Mutating an antibody Fv against the Elf-5 PNT domain

The starting design was an antibody Fv set against a largely helical face of the PNT domain of bovine Elf-5, an ETS-related transcription factor. All structures and binding effects described here were inferred by computation, not observed in experiments.

Target sequence: YPAFEHQTACDSYWTSVHPEYWTKRHVWEWLQFCCDQYKLDANCISFCHFNISGLQLCGMTQEEFMEAAGVCGEYLYFILQSIRSQG

Starting design: VH: QVQLQQSGPRLVRPSQTLSLTCAISGDSITKEFISWSWIRQSPSRGLEWLGRTLYFRQWRDDYAVSVKSRITVNPDTSRNQFTLQLNSVTPEDTALYYCARIPVDYEDPDYNSDYWGQGTLVTVSS VL: QSALTQPASVSGSPGQSITISCTGTSSDIRNLDDVSWYQQHPDKAPKVLLYEVNKRASGVSSRFSGSKSGNTASLTISGLQAEDQADYHCSSAARSEALVFGGGTKLTVL

Computed backbone of the complex, before any changes:
Amino acid sequence: YPAFEHQTACDSYWTSVHPEYWTKRHVWEWLQFCCDQYKLDANCISFCHFNISGLQLCGMTQEEFMEAAGVCGEYLYFILQSIRSQG
Amino acid sequence: QVQLQQSGPRLVRPSQTLSLTCAISGDSITKEFISWSWIRQSPSRGLEWLGRTLYFRQWRDDYAVSVKSRITVNPDTSRNQFTLQLNSVTPEDTALYYCARIPVDYEDPDYNSDYWGQGTLVTVSS
Amino acid sequence: QSALTQPASVSGSPGQSITISCTGTSSDIRNLDDVSWYQQHPDKAPKVLLYEVNKRASGVSSRFSGSKSGNTASLTISGLQAEDQADYHCSSAARSEALVFGGGTKLTVL
């Protein structure tokens, strides 16, 4: 998992947690990060449609990502797989 | 104790704008991960989610497809309240309107319930 | 015409168990993993009972349980009591909007 992250219980952030253990808040923090870092159009992503845990998120197919986030969904899917493969 | 107190007119004429206010006590409208929502209810359509505003890093709005062209939900952080504006109303908009505080994630003990206003019956008629 | 279909009414006797269904009838409904259930007594606002299929909200009796199979979610009330007489609503996120409600089910306790 990301080597540069640091966390205490008070500072838990998605980079300090394996994707399968992300809370819903971690999922939303990650979505926001992706929008900012990869210039994804936040208007294409309804955060309410990702009201799920990391375990549920990791179980989603590429098709399900595209259904939830339109054109941004394919991008989000592959970003997530990249994070998962690094751990 | 979190409480939501609604206010606004009970009678609105067709083509006008319906405006309702929901005042929040016992919580802050800027608390993250909370959907500040408007829902209405009628005998013919049951409960109907209209939309919400939510603070997470920035204000985020989401509206029901059926009203998206006519609705705005606005936070007012200085008064700790949020409003519904529904433009160009018709008699089909006659309903009991609720505001609600609905957590995005019920797993947190602070978020494991929702809170609803008392309801405002709005009649759209000439 | 909600994308979530519930029976209009169900009835049961005290002590019995009853089940209320909520079926996704439109491609706008994904998989109901996020389904919630609300109880609404006459002249009162709805109150959440269950979320994420089977998790109980704070203070909700274990007599209320939930499940899903395929495109149908179910609310089960065991040990039916007079105060359970109310309207029950399901809800889920949809592709087109953050939340939709089912049409509601009136439970009568006889």

Residues are numbered sequentially along each chain, not by an antibody scheme. Heavy-chain Phe33, Leu54, Phe56 and Val104 gathered around the target's Trp28, while heavy-chain Arg60 reached its Gln32 and Phe47. Salt bridges joined heavy-chain Glu32 to target Arg25, light-chain Glu52 to target Lys24, and light-chain Arg30 and Arg95 to target Glu67. CDR-L3 also lay against target Cys48 and His49. Each candidate was made from, and compared with, the best design so far, called the parent.

The first candidate carried heavy-chain Tyr106Lys, at a CDR-H3 position with no lasting target contact. Predicted binding was essentially unchanged, and the parent was kept. The lysine also stayed clear of the target, and contacts gained and lost elsewhere apparently balanced out.

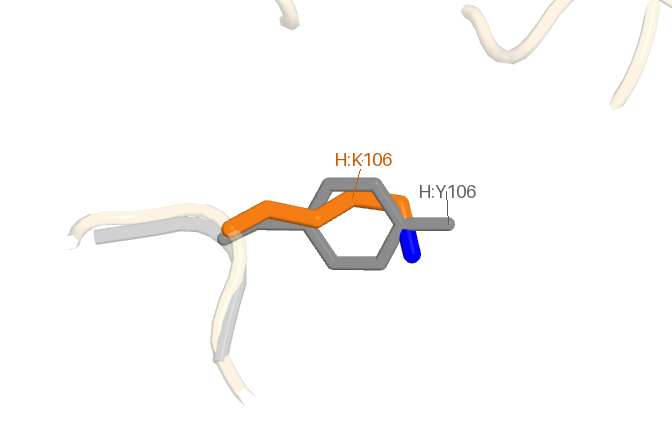
Heavy-chain Tyr106Lys is shown with the old side chain gray and the new one orange; target residues, blue in close-ups, are too distant to appear here. Throughout, dashed lines are the polar contacts of just the one model drawn; the discussion ignores those that don't recur across predictions.

Heavy-chain Arg60Tyr replaced a CDR-H2 arginine that hydrogen-bonded to target Gln32 and rested on Phe47. The candidate ranked lower and was dropped. Tyrosine kept both contacts and added target Trp28, but the pose shifted, separating heavy-chain Leu54 from Trp28 and heavy-chain Phe56 from Phe47. In this setting, the ring may have cost more packing than it supplied.

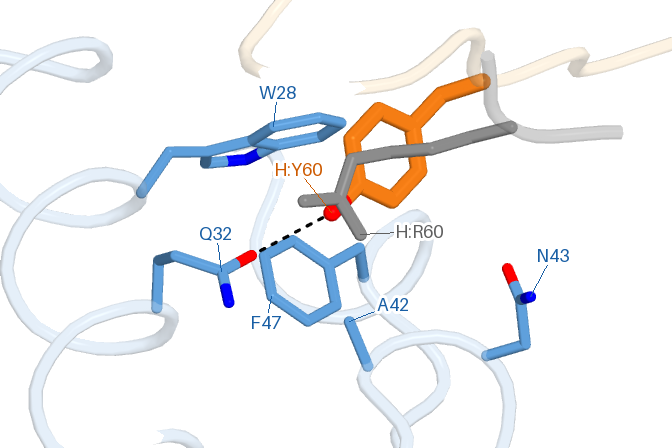
Heavy-chain Arg60Tyr is shown with target Trp28, Gln32 and Phe47.

Heavy-chain Gln58Glu and Glu107Asp came with light-chain Arg95Lys. Of the old residues, only the arginine held the target, through its salt bridge to Glu67. The candidate ranked level with the parent and was not adopted. The lysine made a backbone hydrogen bond to target His49 instead, and new bridges from heavy-chain Arg57 to target Asp11 and Asp36 may have offset the lost one.

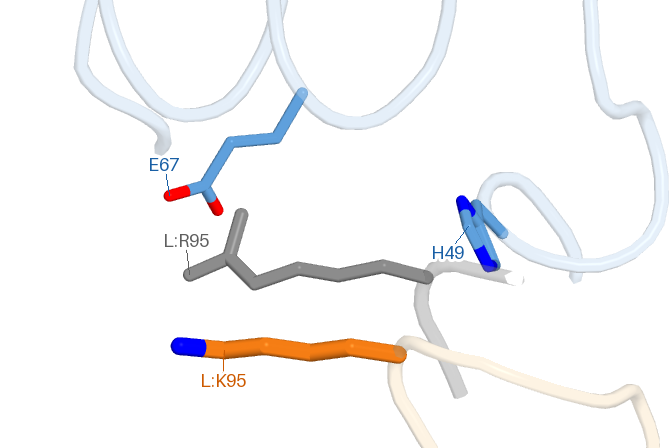
Light-chain Arg95Lys is shown with target His49 and Glu67.

Heavy-chain Phe33Val and Phe56Leu were combined with light-chain Arg30Phe. Both rings had lain against target Trp28, the first also meeting Arg25 and the second Glu29, Gln32 and Phe47; the arginine had paired with target Glu67. By the model, this candidate was far less likely to bind, and it was discarded. It could not be placed reliably, so its contacts were unknown. Shrinking two central aromatics was a plausible cause, though inseparable from the light-chain change.

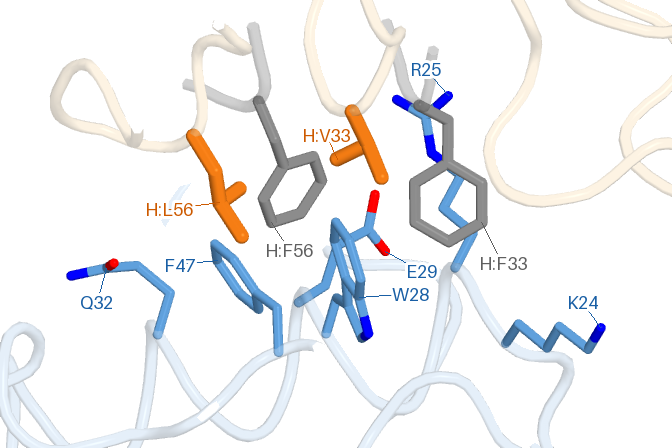
Heavy-chain Phe33Val and Phe56Leu are shown with target Arg25, Trp28, Glu29, Gln32 and Phe47.

Next came heavy-chain Pro109Glu with light-chain Arg95Gly and Leu99Glu. The arginine had bridged to target Glu67, while the other two had no regular partner on the target. Predicted binding improved, and this became the parent. The glycine only grazed target His49 and neither glutamate made lasting contact, but salt bridges formed from heavy-chain Arg57 to target Asp36 and from light-chain Asp34 to target Lys24. Removing a proline and adding a glycine may have let the loops settle differently, although no single mutation could be credited.

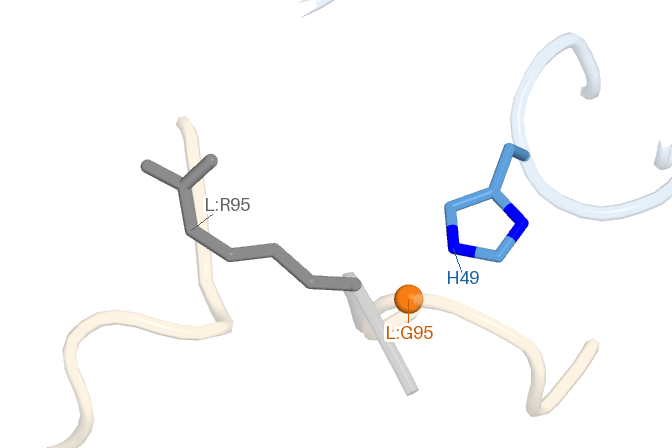
Light-chain Arg95Gly is shown with target His49.

Heavy-chain Val104Trp and Asp105Trp were joined by light-chain Gly95Tyr. The valine had sat against target Lys24 and Trp28, the aspartate had touched Lys24 and hydrogen-bonded to its backbone, and the glycine had skimmed His49. The calculation strongly disfavored the set, and the parent stayed. Heavy-chain Trp104 reached target Trp28, Phe47 and Asn51, heavy-chain Trp105 met Arg25, and the tyrosine made a backbone hydrogen bond to His49. However, both heavy-chain positions left target Lys24, as did the bridge from light-chain Asp34, suggesting that bulk had displaced more useful contacts.

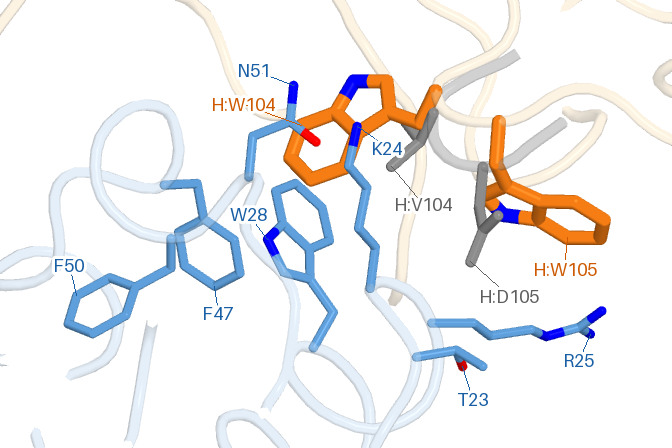
Heavy-chain Val104Trp and Asp105Trp are shown with target Lys24, Arg25, Trp28, Phe47 and Asn51.

Heavy-chain Arg60Tyr was then tried alone on the current parent, where the arginine still met target Gln32 and Phe47. Predicted binding stayed about the same, and the mutation was not kept. In a shifted pose, tyrosine bonded to Gln32 and leaned on Trp28. Heavy-chain Phe33 picked up target Lys24 and Phe47, perhaps compensating for packing lost by heavy-chain Leu54 and Phe56.

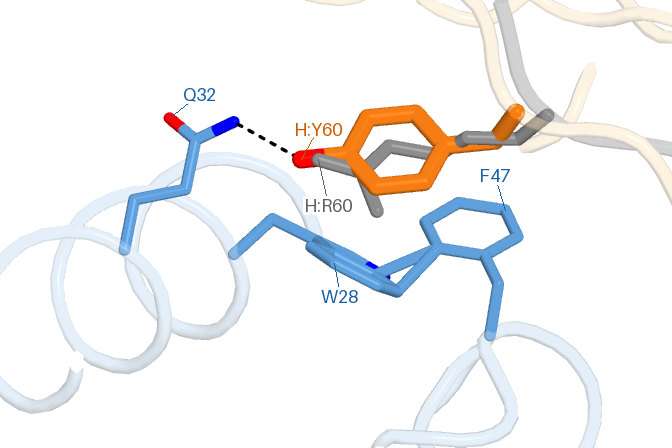
Heavy-chain Arg60Tyr appears beside target Trp28, Gln32 and Phe47.

Heavy-chain Arg60Val altered the same contact with target Gln32 and Phe47, alongside light-chain Asn31Tyr and Ala98Gly, whose old residues had brushed target Gln56 and Cys48. This candidate ranked far lower and was set aside. The pose moved; valine kept Phe47, the tyrosine found no partner, and the glycine made a backbone hydrogen bond to target His49. Valine's side chain cannot hydrogen-bond to Gln32, which may have contributed, as may the broken bridge from light-chain Asp34 to target Lys24.

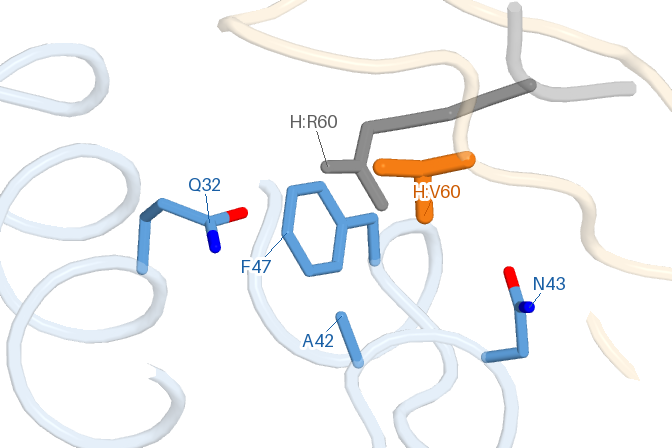
Heavy-chain Arg60Val is shown with target Gln32, Ala42, Asn43 and Phe47.

Another candidate combined heavy-chain Arg60Tyr and Ser113Phe with light-chain Arg30Gly. The heavy-chain arginine had held target Gln32 and Phe47, the serine had no steady contact, and the light-chain arginine lay at the edge of target His49 and Glu64. The calculation showed no clear preference, so the parent remained. Tyrosine engaged target Trp28, Phe47 and Gln32 together, while the other new residues stayed off the target. Heavy-chain Phe56 again gave up Phe47, possibly cancelling the gain.

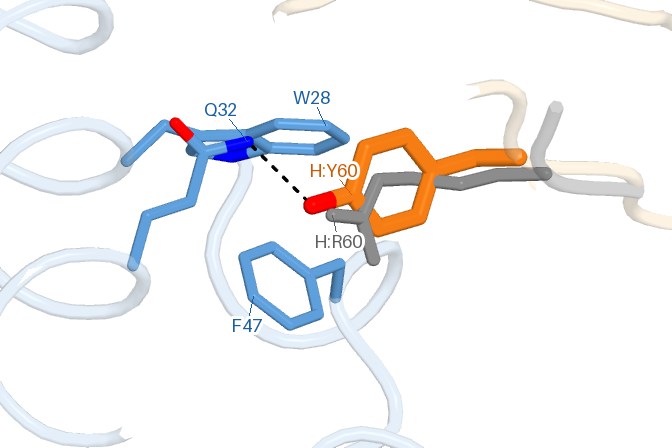
Heavy-chain Arg60Tyr is drawn with target Trp28, Gln32 and Phe47.

Heavy-chain Arg60Tyr was also grouped with heavy-chain Gln58Glu and light-chain Ile29Val. Beside the arginine's contacts with target Gln32 and Phe47, the glutamine had hydrogen-bonded to target Asn43; the isoleucine had no lasting contact. The combination was expected to enhance affinity and became the parent. Tyrosine lay against target Trp28 and Phe47 and bonded to Gln32, the glutamate just reached Gln32, and the valine made no contact. Heavy-chain Glu32 and Phe56 gained contacts with target Arg25. A ring bearing a hydroxyl suits this mixed aromatic and polar patch, but tyrosine alone had not helped, so any benefit probably depended on its companions.

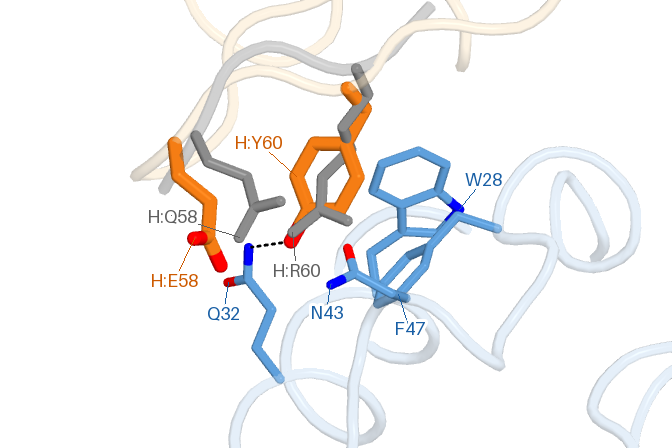
Heavy-chain Arg60Tyr and Gln58Glu are shown with target Trp28, Gln32, Asn43 and Phe47.

Heavy-chain Glu32Asp and Asp108Phe changed two acids paired with target Arg25, while light-chain Glu52Gln changed one paired with target Lys24. Predicted binding hardly moved, and none was retained. The new aspartate preserved a bridge to Arg25, the glutamine let go of Lys24, and the phenylalanine settled on target Thr8, Ala9 and Thr23. New packing may have made up for the lost charge pairs.

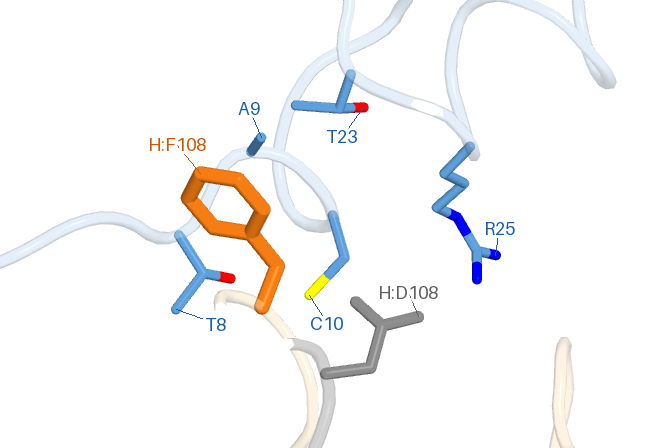
Heavy-chain Asp108Phe is shown with target Thr8, Ala9, Thr23 and Arg25.

Heavy-chain Tyr60Gln came with light-chain Asp34Gly and Ala98Leu. The tyrosine had contacted target Trp28, Gln32 and Phe47, the aspartate had bridged to Lys24, and the alanine had no stable partner. The set was expected to reduce affinity greatly and was dropped. Glutamine retained only Phe47, glycine grazed target Gln56, and leucine rested on target Cys48. Losing both the ring's contacts and the Lys24 bridge probably mattered, in unknown proportions.

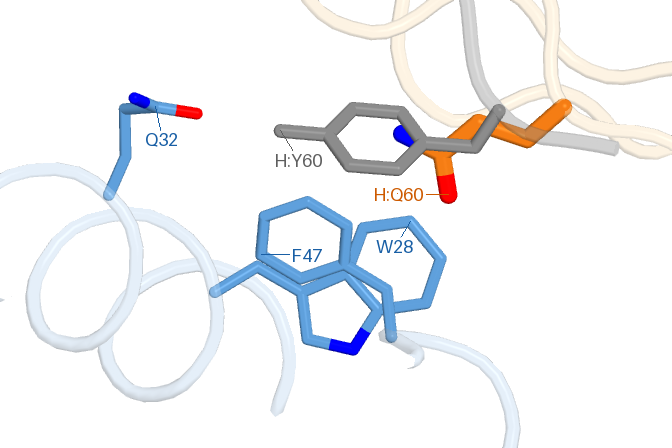
Heavy-chain Tyr60Gln is shown with target Trp28, Gln32 and Phe47.

Heavy-chain Tyr60Arg, with light-chain Val29Ile and Glu99Leu, restored three starting residues. Only the tyrosine had touched the target, at Trp28, Gln32 and Phe47. Predicted binding was reduced, and the parent stood. Arginine kept Gln32 and Phe47 but missed Trp28, and heavy-chain Phe56 lost its hold on target Arg25 and Gln32. That fitted a role for tyrosine in this background, although the light-chain positions, still out of contact, could have acted indirectly.

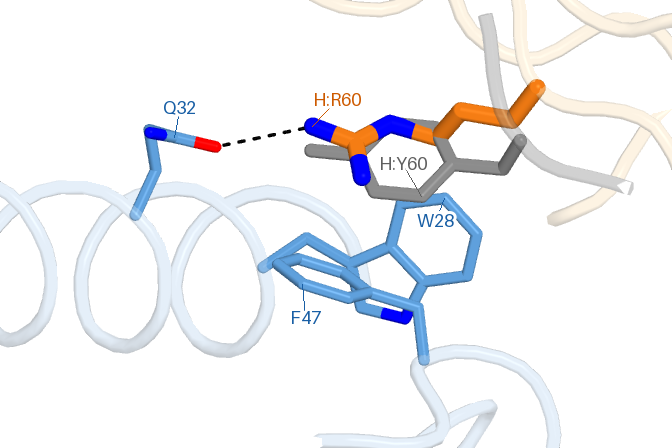
Heavy-chain Tyr60Arg is shown with target Trp28, Gln32 and Phe47.

Light-chain Asp33Ala trimmed a CDR-L1 residue in marginal contact with target Gln56. It ranked alongside the parent and was not carried forward. Alanine fitted against Gln56 and made a backbone hydrogen bond to it, suggesting that the acidic side chain was dispensable.

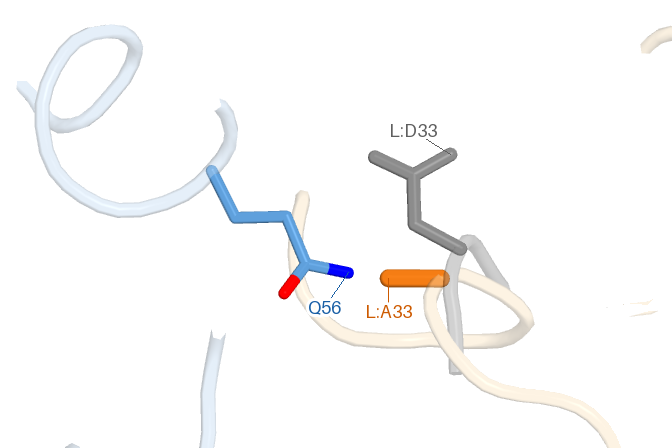
Light-chain Asp33Ala is shown with target Gln56.

Heavy-chain Glu58Asn and Asp105Glu were tested with light-chain Asp33Thr. The old residues had, respectively, brushed target Gln32, leaned on Lys24 and brushed Gln56. Predicted binding was about unchanged, leaving the parent in place. Asparagine made no steady contact, glutamate touched target Thr23 and Lys24 and bonded to the backbone of Lys24 and Arg25, and threonine bonded to Gln56. These gains may have been offset by lost bridges from heavy-chain Arg57 and Asp108 to target Asp36 and Arg25.

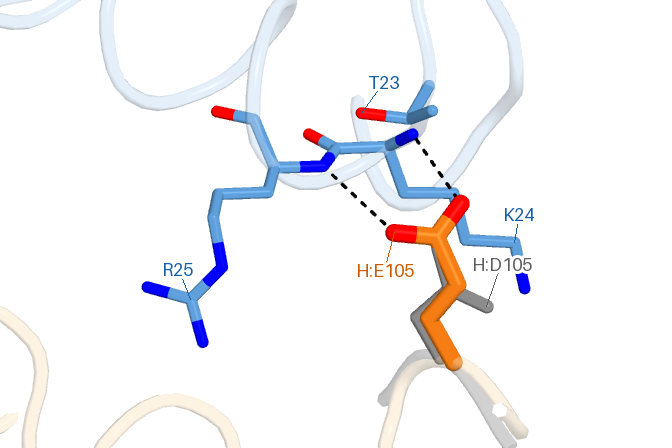
Heavy-chain Asp105Glu is shown with target Thr23, Lys24 and Arg25.

Light-chain Glu52Trp replaced the CDR-L2 acid that bridged to target Lys24. The calculation favored it, and it became the parent. Tryptophan lay against target Lys24 and Ser53, heavy-chain Val104 closed onto Lys24, and heavy-chain Arg52 gained a hydrogen bond to target Asn51. Lysine has a long hydrocarbon stem as well as a charged tip. With light-chain Asp34 already pairing with the charge, a broad ring probably offered more than a second acid.

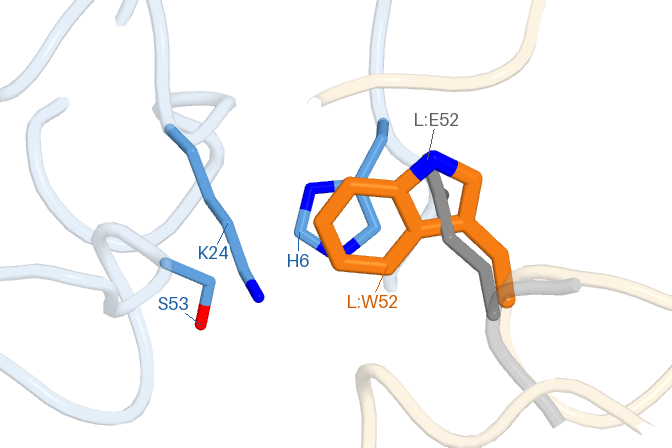
Light-chain Glu52Trp is shown with target His6, Lys24 and Ser53.

Heavy-chain Arg57Ser shortened a residue that lay along target Gln32 and bridged to Asp36. By the model, the candidate was about as likely to bind as the parent, which was retained. Serine made neither contact. The bridge may have been worth little, or new contacts, including one from heavy-chain Asp62 to target Asn51, may have compensated.

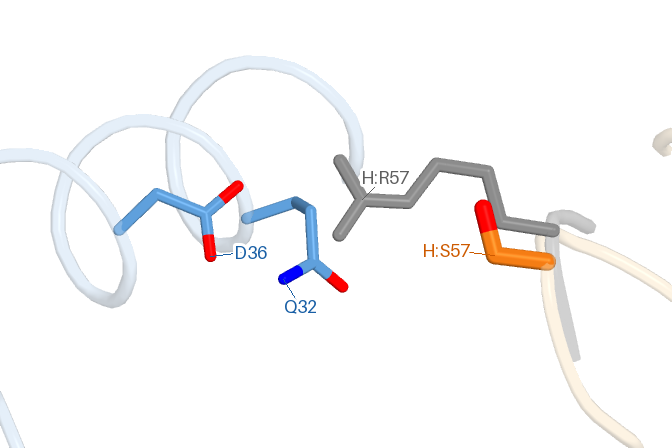
Heavy-chain Arg57Ser is shown with target Gln32 and Asp36.

Heavy-chain Phe33Trp enlarged the ring that covered target Lys24, Arg25 and Trp28. It ranked about equal and was not taken up. Tryptophan kept Arg25 and Trp28 and exchanged Lys24 for Glu29, so either aromatic seemed able to supply the central packing.

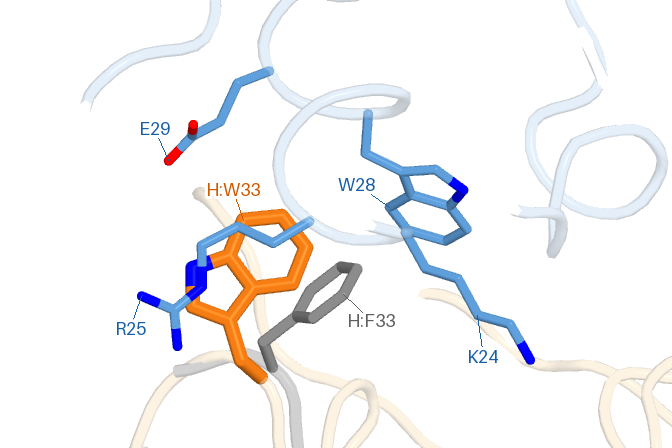
Heavy-chain Phe33Trp is shown with target Lys24, Arg25, Trp28 and Glu29.

Heavy-chain Glu32Trp replaced the CDR-H1 acid paired with target Arg25. The mutation was expected to reduce affinity and was rejected. Tryptophan made only glancing contact with Arg25, while heavy-chain Phe33 slipped off target Lys24 and heavy-chain Phe56 off Arg25. The ring apparently found too little packing to repay the lost salt bridge.

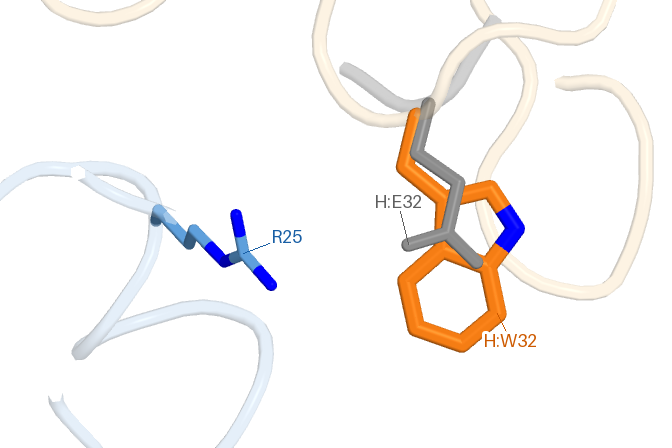
Heavy-chain Glu32Trp is shown with target Arg25.

The best design overall was the parent produced by light-chain Glu52Trp. It also carried heavy-chain Gln58Glu, Arg60Tyr and Pro109Glu, and light-chain Ile29Val, Arg95Gly and Leu99Glu. It ranked far higher than the start in predicted binding, and its interface was modelled with confidence.

Final design: VH: QVQLQQSGPRLVRPSQTLSLTCAISGDSITKEFISWSWIRQSPSRGLEWLGRTLYFREWYDDYAVSVKSRITVNPDTSRNQFTLQLNSVTPEDTALYYCARIPVDYEDEDYNSDYWGQGTLVTVSS VL: QSALTQPASVSGSPGQSITISCTGTSSDVRNLDDVSWYQQHPDKAPKVLLYWVNKRASGVSSRFSGSKSGNTASLTISGLQAEDQADYHCSSAAGSEAEVFGGGTKLTVL

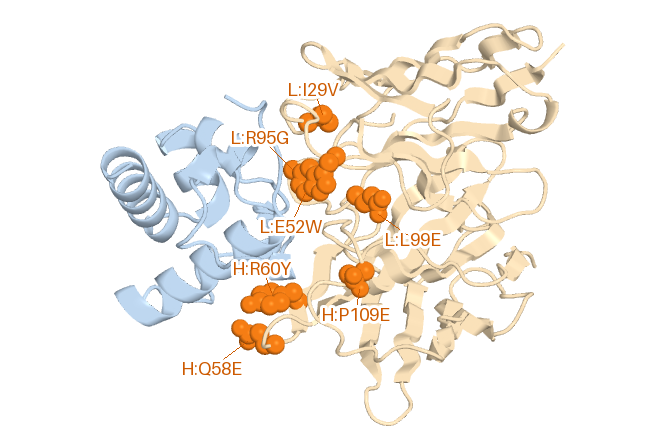
The final complex is shown with the target pale blue, the binder pale orange and the side chains that differ from the start as orange spheres.

Taken together, the predictions favored aromatic cover around target Trp28. Phenylalanine or tryptophan served at heavy-chain position 33, beside heavy-chain Phe56. At heavy-chain position 60, they favored a side chain that could both reach target Phe47 and hydrogen-bond to Gln32. Arginine and tyrosine could each do so, and tyrosine added Trp28, but it came out ahead only together with heavy-chain Glu58 and light-chain Val29.

The target's neighboring basic residues called for different treatment. For Arg25, the predictions favored an acid at heavy-chain position 32. For Lys24, they favored an acid at light-chain position 34 with tryptophan at light-chain position 52, accompanied by heavy-chain Val104 and an aspartate or glutamate at heavy-chain position 105. Heavy-chain positions 57 and 106 and light-chain position 33 tolerated the substitutions tried.

The clearest thing to avoid was tryptophan in place of the acid facing target Arg25. The calculation also strongly disfavored candidates that shrank both central phenylalanines, put tryptophans at heavy-chain positions 104 and 105, or placed valine or glutamine at heavy-chain position 60, though each carried other mutations too. Every large predicted loss with an interpretable pose also lacked the bridge from light-chain Asp34 to target Lys24, making that pair worth preserving even though it was never tested alone.